# Side-chain variants of a helical minibinder against UPF0102 protein L8106_15964

## The starting design and its site

The starting design was a 72-residue minibinder that laid two helices against UPF0102 protein L8106_15964 from Oscillatoriales.

Target sequence: MTIPFSSRNSSSQSQKIGTLGEQLVQAWLKQQGWEILFHQYRCRWGEIDLIAREVKDPKVQSKLDSTVIFVEVKTRSKRNWDSDGLLAITPSKQTKLIKSAQIFLSDHPELADSPCRFDVALVRCDRSLAFNFNSDSKTMAQKPSFPTLTLSQPIEFRGYQLIIQNYIQSAFGDDS

Starting binder sequence: MTYEEQIDALLPIFEKLHKNLRELKRKAQASGGGEREMYLRMIARTEREIDVVRYQIKITIALLDAEDAANQ

Folding the sequences together gives this model.
Amino acid sequence: MTIPFSSRNSSSQSQKIGTLGEQLVQAWLKQQGWEILFHQYRCRWGEIDLIAREVKDPKVQSKLDSTVIFVEVKTRSKRNWDSDGLLAITPSKQTKLIKSAQIFLSDHPELADSPCRFDVALVRCDRSLAFNFNSDSKTMAQKPSFPTLTLSQPIEFRGYQLIIQNYIQSAFGDDS
Amino acid sequence: MTYEEQIDALLPIFEKLHKNLRELKRKAQASGGGEREMYLRMIARTEREIDVVRYQIKITIALLDAEDAANQ
């Protein structure tokens, strides 16, 4: 079986928009008061897109149990938007994410008693009309940071329009 | 009984021990006197069990990685 040239180009573009989606969600989580512990944590059994910990107010010393979140970021263009695929993580993927999180916690005993959950961020990423005009403009100033981010509100970043369409807390796994 | 199968058996035990530890800590905080002392002893025992299981997970993963390197 051979992979068509256009399929290879789609894979490269898909990887780029996935990276932008992860950057967007990372920035949004920081703005929501989360400390990013890992981006693209890898172990033998899988990869977790983002691992973050709730930043507690130091004046509330009784709150030593900061929540740990394991976040899957699903990024799609408008053309590839699939409501069923965006609402579901396959059972196989869920198992891999849960096992990877268990491995992470076994390596981080200071976090192992923390409440934890699995979240899903749904990101839409499309090429911007402003991107096309910017390629003809000498004002292609690159903004190194994200503006204030709000769910469901589009922003322009590096020639793309990005939207965190939905953020689903506790999308799967056990609550305890 | 492969190393991966051993890890798959250990991970649920690790998770359960931490769930138990969290519940014991809640019960100790809500109790006093001899009841509290009983929960504190159970906490200490559970922490020791967690240390053993964590060590077993780490060494088994190291053995699995070494096995993969030998097969490379």

All structures and changes in binding described here came from computation, and none was measured.

At one end of the site, the loop residue W45 of the target was in contact with binder I7, I61 and L64 and formed a hydrogen bond with binder E4. Salt bridges lay on either side, joining binder E4 and D8 to target K99, and binder D65 and D68 to target R44. In the middle, binder L11 and F14 rested along the target helix that carries K99 through S106, while binder R54 hydrogen-bonded to the backbone of target S106. At the other end, binder H18 and K25 reached the target loop containing A112 and D113. Both chains have an L64 and a D65, which are distinguished by chain throughout.

Each trial introduced one mutation into the current lead, initially the starting design, and was judged against that lead.

## The W45 loop and neighbouring helix of the target

Trial 1 introduced I57S into helix 2 of the binder, where the isoleucine only grazed target S106. Predicted binding with I57S worsened sharply, and the mutation was set aside. The variant could not be placed on the target with confidence. So marginal a contact does not explain the loss, although a small polar serine may have removed packing that supported the binder's own helices.

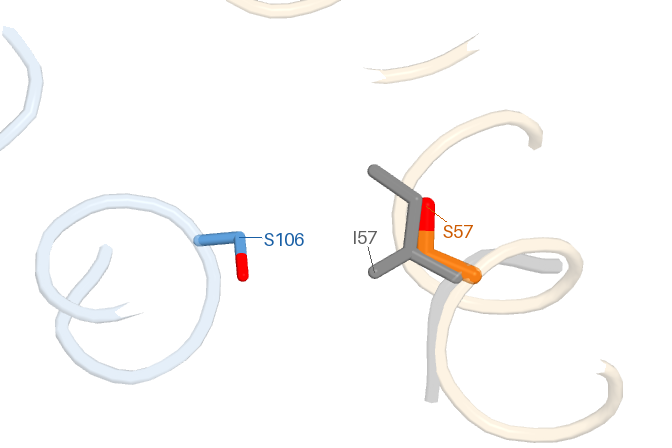
Binder mutation I57S beside target S106, with the old side chain in gray, the new one in orange and the target in blue. These views use one predicted model apiece and draw its polar contacts as dashes; some don't hold up in repeat predictions, and the text doesn't count them.

Trial 2 tested I7W in helix 1, at a residue that lay against target W45. This aliphatic-to-aromatic change in the binder was predicted to weaken binding greatly and was not kept. No reliable bound arrangement emerged. The space beside target W45 probably accommodated an isoleucine but had no room for a second bulky indole ring.

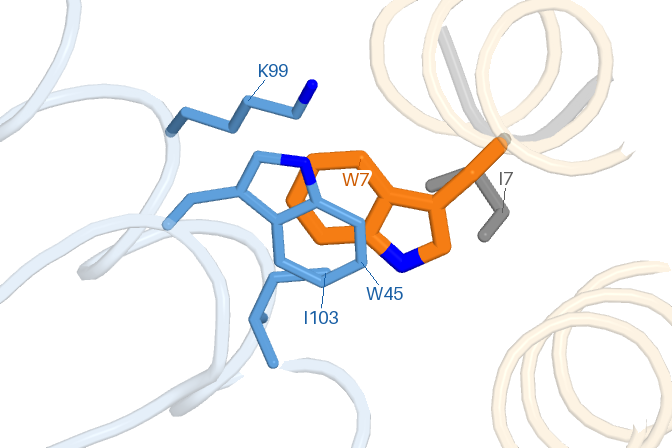
Binder mutation I7W, overlaid on the earlier design's pose, with target W45, K99 and I103.

In trial 3, L11T replaced a helix 1 leucine that nestled against target K99, Q102 and I103. The L11T variant lost much of its predicted affinity and was discarded. Its position on the target was left uncertain. Threonine is shorter and more polar than leucine and less suited to a helix, so it probably could not cover target I103 and the hydrocarbon portions of the neighbouring side chains.

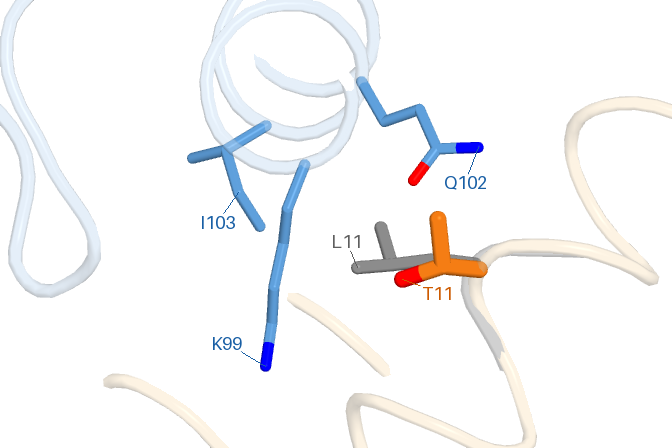
Binder mutation L11T, superimposed on the earlier design's pose, with target K99, Q102 and I103.

Trial 4 made L64K in helix 2 of the binder, where the leucine leaned on target R44 and W45. Computed binding of the target after L64K deteriorated severely, and the current lead was unchanged. The model gave no dependable complex. A likely explanation is that lysine both gave up a nonpolar contact with the tryptophan and brought a positive charge close to the arginine.

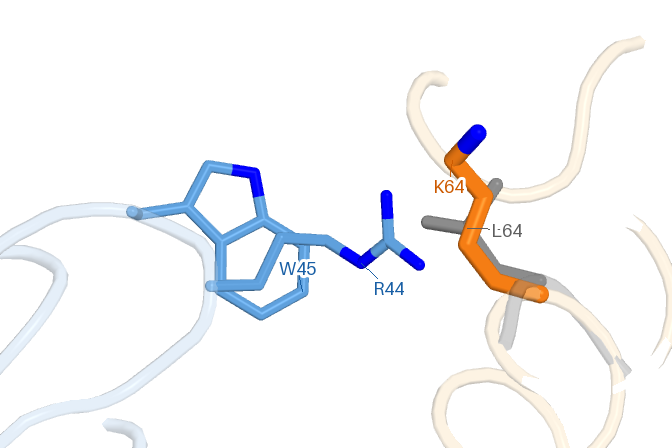
Binder mutation L64K, placed on the earlier design's pose, with target R44 and W45.

Trial 5 examined E15H in helix 1, where the glutamate formed a hydrogen bond with target Q102. Predicted binding with E15H held, and the mutation was not carried forward. The histidine made no persistent contact with the target. The original hydrogen bond therefore appeared to contribute little, as is common for polar contacts that must compete with water.

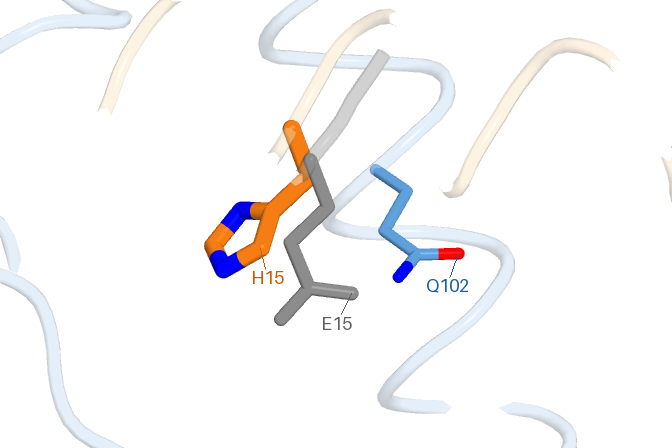
Binder mutation E15H shown with target Q102.

Trial 6 introduced D65E into helix 2 of the binder, lengthening an acid that formed a salt bridge with target R44. This charge-preserving mutation left modelled binding essentially as it was and was not adopted. The glutamate made only glancing contact with the arginine. That salt bridge may have been dispensable because binder D68 offered target R44 another acidic partner.

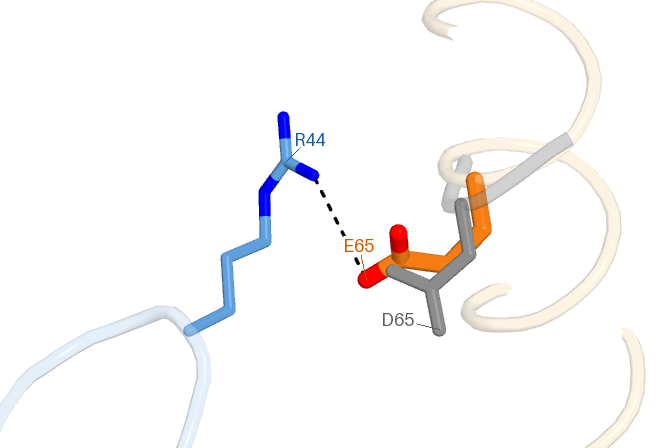
Binder mutation D65E shown with target R44.

In trial 7, I61M altered a helix 2 residue in contact with target W45 and I103. The I61M variant kept its predicted affinity without displacing the current lead. Methionine rested against the same target residues, which suggests that a flexible nonpolar chain of similar volume could stand in for the branched one.

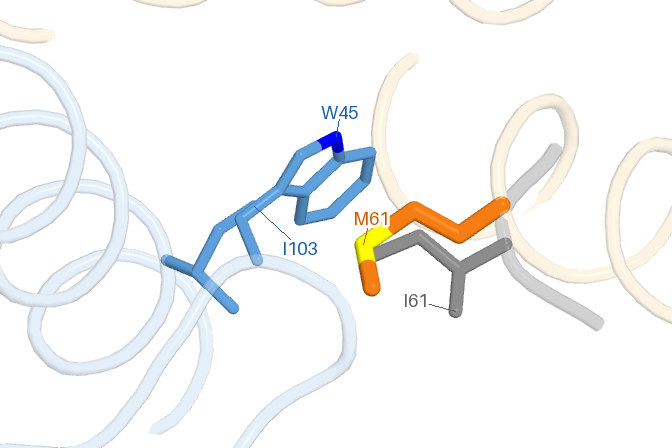
Binder mutation I61M alongside target W45 and I103.

Trial 8 returned to binder position 11 with L11N, again replacing the leucine that sat against target K99, Q102 and I103. Predicted binding after L11N deteriorated steeply, and the leucine was retained. No bound position could be assigned with confidence. Asparagine is closer to leucine in shape than threonine is, but both replacements are polar and form helices less readily. Together, the two trials pointed to a need for a nonpolar, helix-compatible residue here.

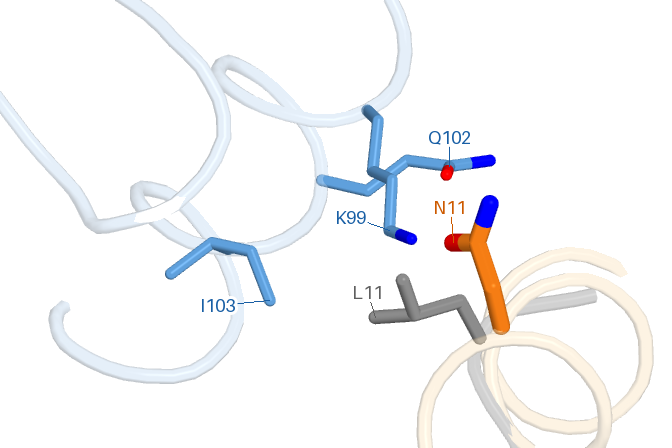
Binder mutation L11N, overlaid on the earlier design's pose, with target K99, Q102 and I103.

## The surface around target D113 and L64

Trial 9 placed L21R farther along helix 1, where the leucine just brushed target D113. Predicted binding with L21R improved, and this variant became the current lead. The arginine formed a salt bridge with target D113, and another appeared between binder R22 and target D65. A long cationic side chain probably suited this acidic part of the target better than leucine, which offers a carboxylate neither an opposite charge nor a hydrogen bond.

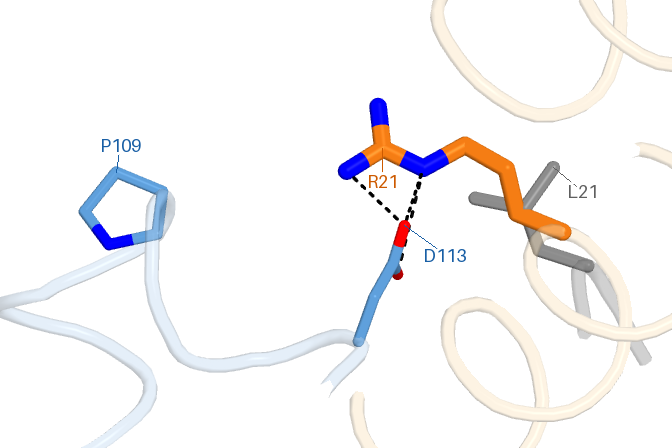
Binder mutation L21R with target P109 and D113.

Trial 10 added R26Y, at a helix 1 position that had no sustained contact with the target. This exchange of a charge for an aromatic ring strengthened computed binding, making L21R/R26Y the current lead. The tyrosine settled against target L64, and binder Q29 came into contact with target K63, while the salt bridge between binder R22 and target D65 was lost. Covering a nonpolar side chain at the edge of the site apparently outweighed the loss of that ion pair.

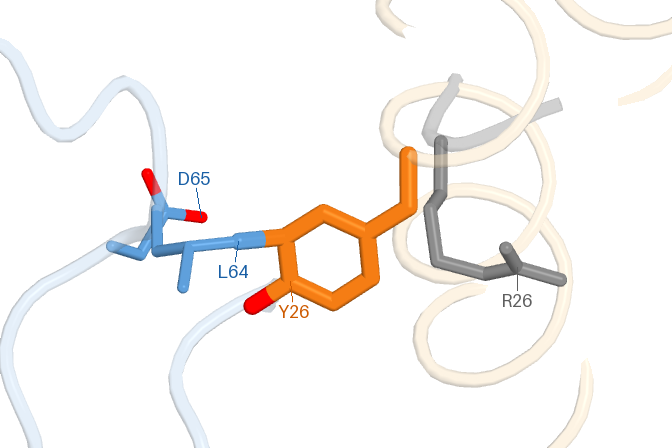
Binder mutation R26Y with target L64 and D65.

Trial 11 tested R22K in helix 1, where the arginine now lay against target P115. The R22K variant lost predicted affinity, so the arginine stayed. Lysine formed a hydrogen bond to the backbone of target D113, and packing was gained between binder E15 and target Q102 and between binder R54 and target S106. However, binder Y26 and Q29 lost their respective contacts with target L64 and K63. Since the charge was unchanged, the reach and flat guanidinium group of arginine may have helped to keep this end of the helix seated.

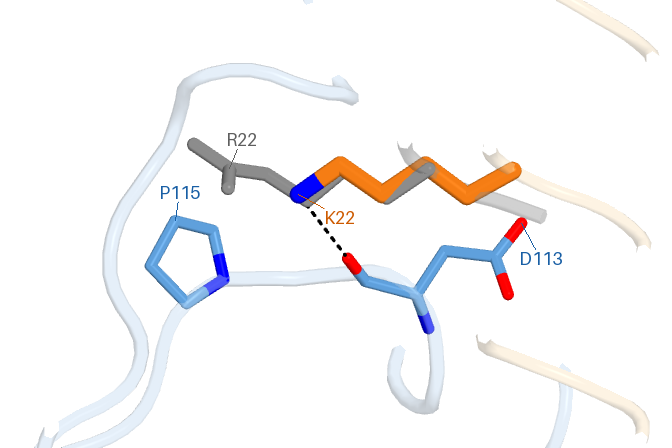
Binder mutation R22K next to target D113 and P115.

## The central helix contact and its surroundings

Trial 12 introduced E15M into helix 1. In the current lead, the glutamate hydrogen-bonded to target Q102 and also lay near the like charge of target D174. Modelled binding of the target after E15M improved, and E15M/L21R/R26Y became the current lead. Methionine lay across target Q102 and L105. Relief of charge repulsion may have helped, but histidine had also removed the acid, in the starting design, without a predicted benefit. The added nonpolar packing was thus the likelier explanation.

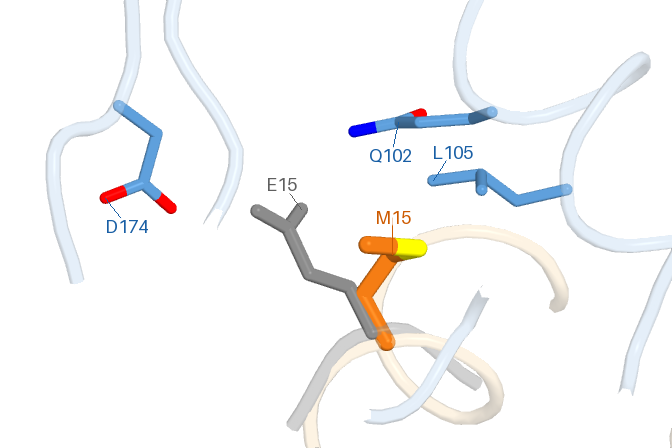
Binder mutation E15M with target Q102, L105 and D174.

Trial 13 made I59E in helix 2, at a residue with no lasting contact with the target. Binding with I59E was predicted to hold, and the current lead stood. The glutamate likewise stayed clear of the target, although binder R22 gained a hydrogen bond to the backbone of target D113. The position presumably tolerated a charge because it lay outside the binding face.

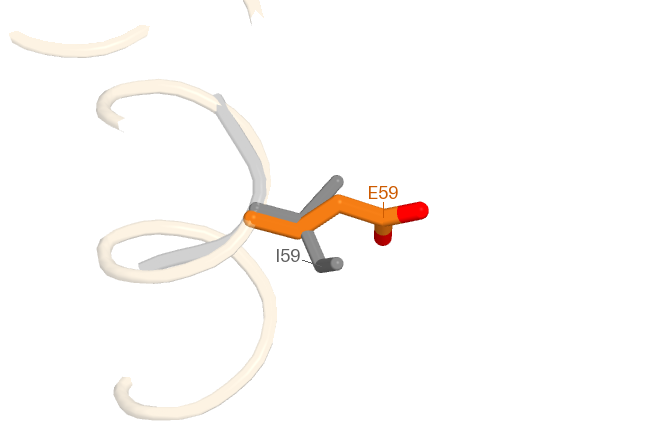
Binder mutation I59E, with no target residue near enough to be drawn.

In trial 14, K25H replaced a helix 1 lysine that touched target L64 and formed a salt bridge with target D113. This shorter, largely neutral side chain left predicted binding about the same and was not retained. Histidine preserved the contact with target L64 but not the salt bridge. With binder R21 also available to pair with target D113, the charge of the lysine may have been redundant.

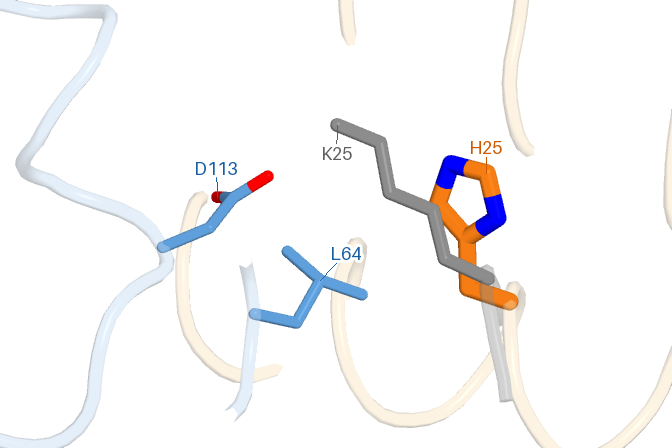
Binder mutation K25H beside target L64 and D113.

## The N-terminal half of binder helix 1

Trial 15 tested E4D, shortening a glutamate that rested on target W45, hydrogen-bonded to it and formed a salt bridge with target K99. The E4D variant kept its computed affinity but was not carried forward. Aspartate maintained both polar interactions while giving up the packing, and binder R22 gained a hydrogen bond to the backbone of target D113. The carboxylate seemed to matter more than the length of the chain bearing it.

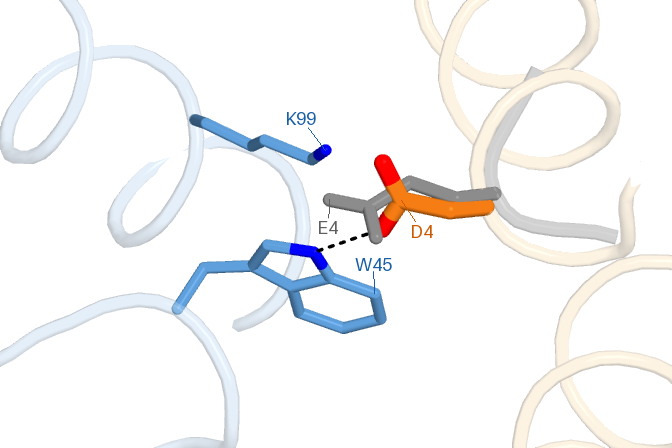
Binder mutation E4D with target W45 and K99.

Trial 16 introduced F14I, where the phenyl ring spanned target L105, S106 and A112. Predicted binding after F14I remained comparable, and the current lead kept its phenylalanine. Isoleucine reached only target S106, and binder L64 lost its contact with target W45. Meanwhile, binder R21 gained a hydrogen bond to the backbone of target P109, and binder K58 formed a salt bridge with target D107. These polar contacts may have offset the reduced packing.

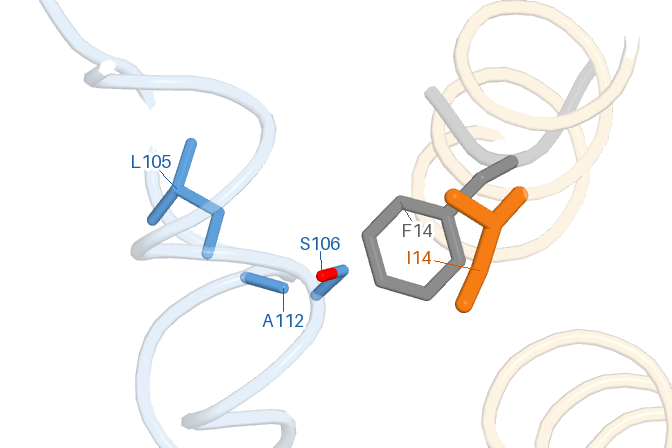
Binder mutation F14I with target L105, S106 and A112.

Trial 17 made E4F, replacing the glutamate that engaged target W45 and K99 with an aromatic residue. Predicted binding with E4F worsened greatly, and the mutation was rejected. The ring lay against target R44 and W45 but could supply neither the hydrogen bond nor the salt bridge. Binder D8 took up a hydrogen bond to target W45, and binder I57 met target S106. However, binder L11 lost contact with target K99, and binder I61 and L64 both parted from target W45. Considered with E4D, this suggested that an acid helped to organize this end of the interface, whereas a bulky ring disturbed the surrounding packing.

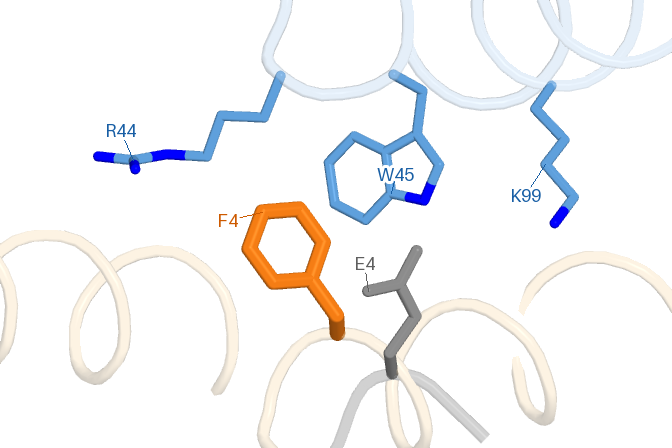
Binder mutation E4F with target R44, W45 and K99.

## The interface as a whole

The best design overall was E15M/L21R/R26Y, which was predicted to bind far better than the starting design and had a confidently modelled interface.

Final binder sequence: MTYEEQIDALLPIFMKLHKNRRELKYKAQASGGGEREMYLRMIARTEREIDVVRYQIKITIALLDAEDAANQ

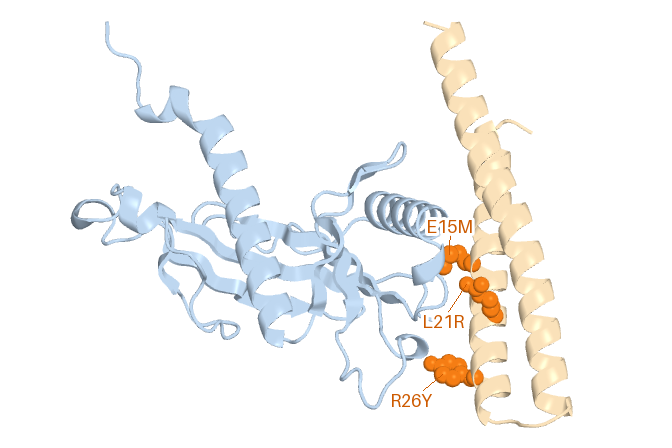
The final complex, with the target in pale blue, the binder in pale orange and the side chains that differ from the starting design as orange spheres.

The predictions favored a closely fitted aliphatic core over target W45 and I103, supplied by binder I7, L11, I61 and L64. Methionine was acceptable at position 61, and I57 appeared important despite little direct contact. Beside this core, binder position 4 was best served by an acid, either glutamate or aspartate, that linked target W45 and K99. Binder D8, H18, R54 and D68 also made polar contacts in the final model but were never varied.

Farther along binder helix 1, the predictions favored methionine at position 15 against target Q102 and L105, and arginine at position 21 opposite target D113. They also favored arginine over lysine at position 22, near target P115, and tyrosine at position 26, which in the final model covered target L64 and hydrogen-bonded to target D65. Binder positions 14, 25, 59 and 65 each tolerated the one alternative tried. The changes to avoid, according to the predictions, were chiefly polar or charged replacements at binder positions 11, 57 and 64, and large aromatic rings at positions 4 and 7 next to target W45.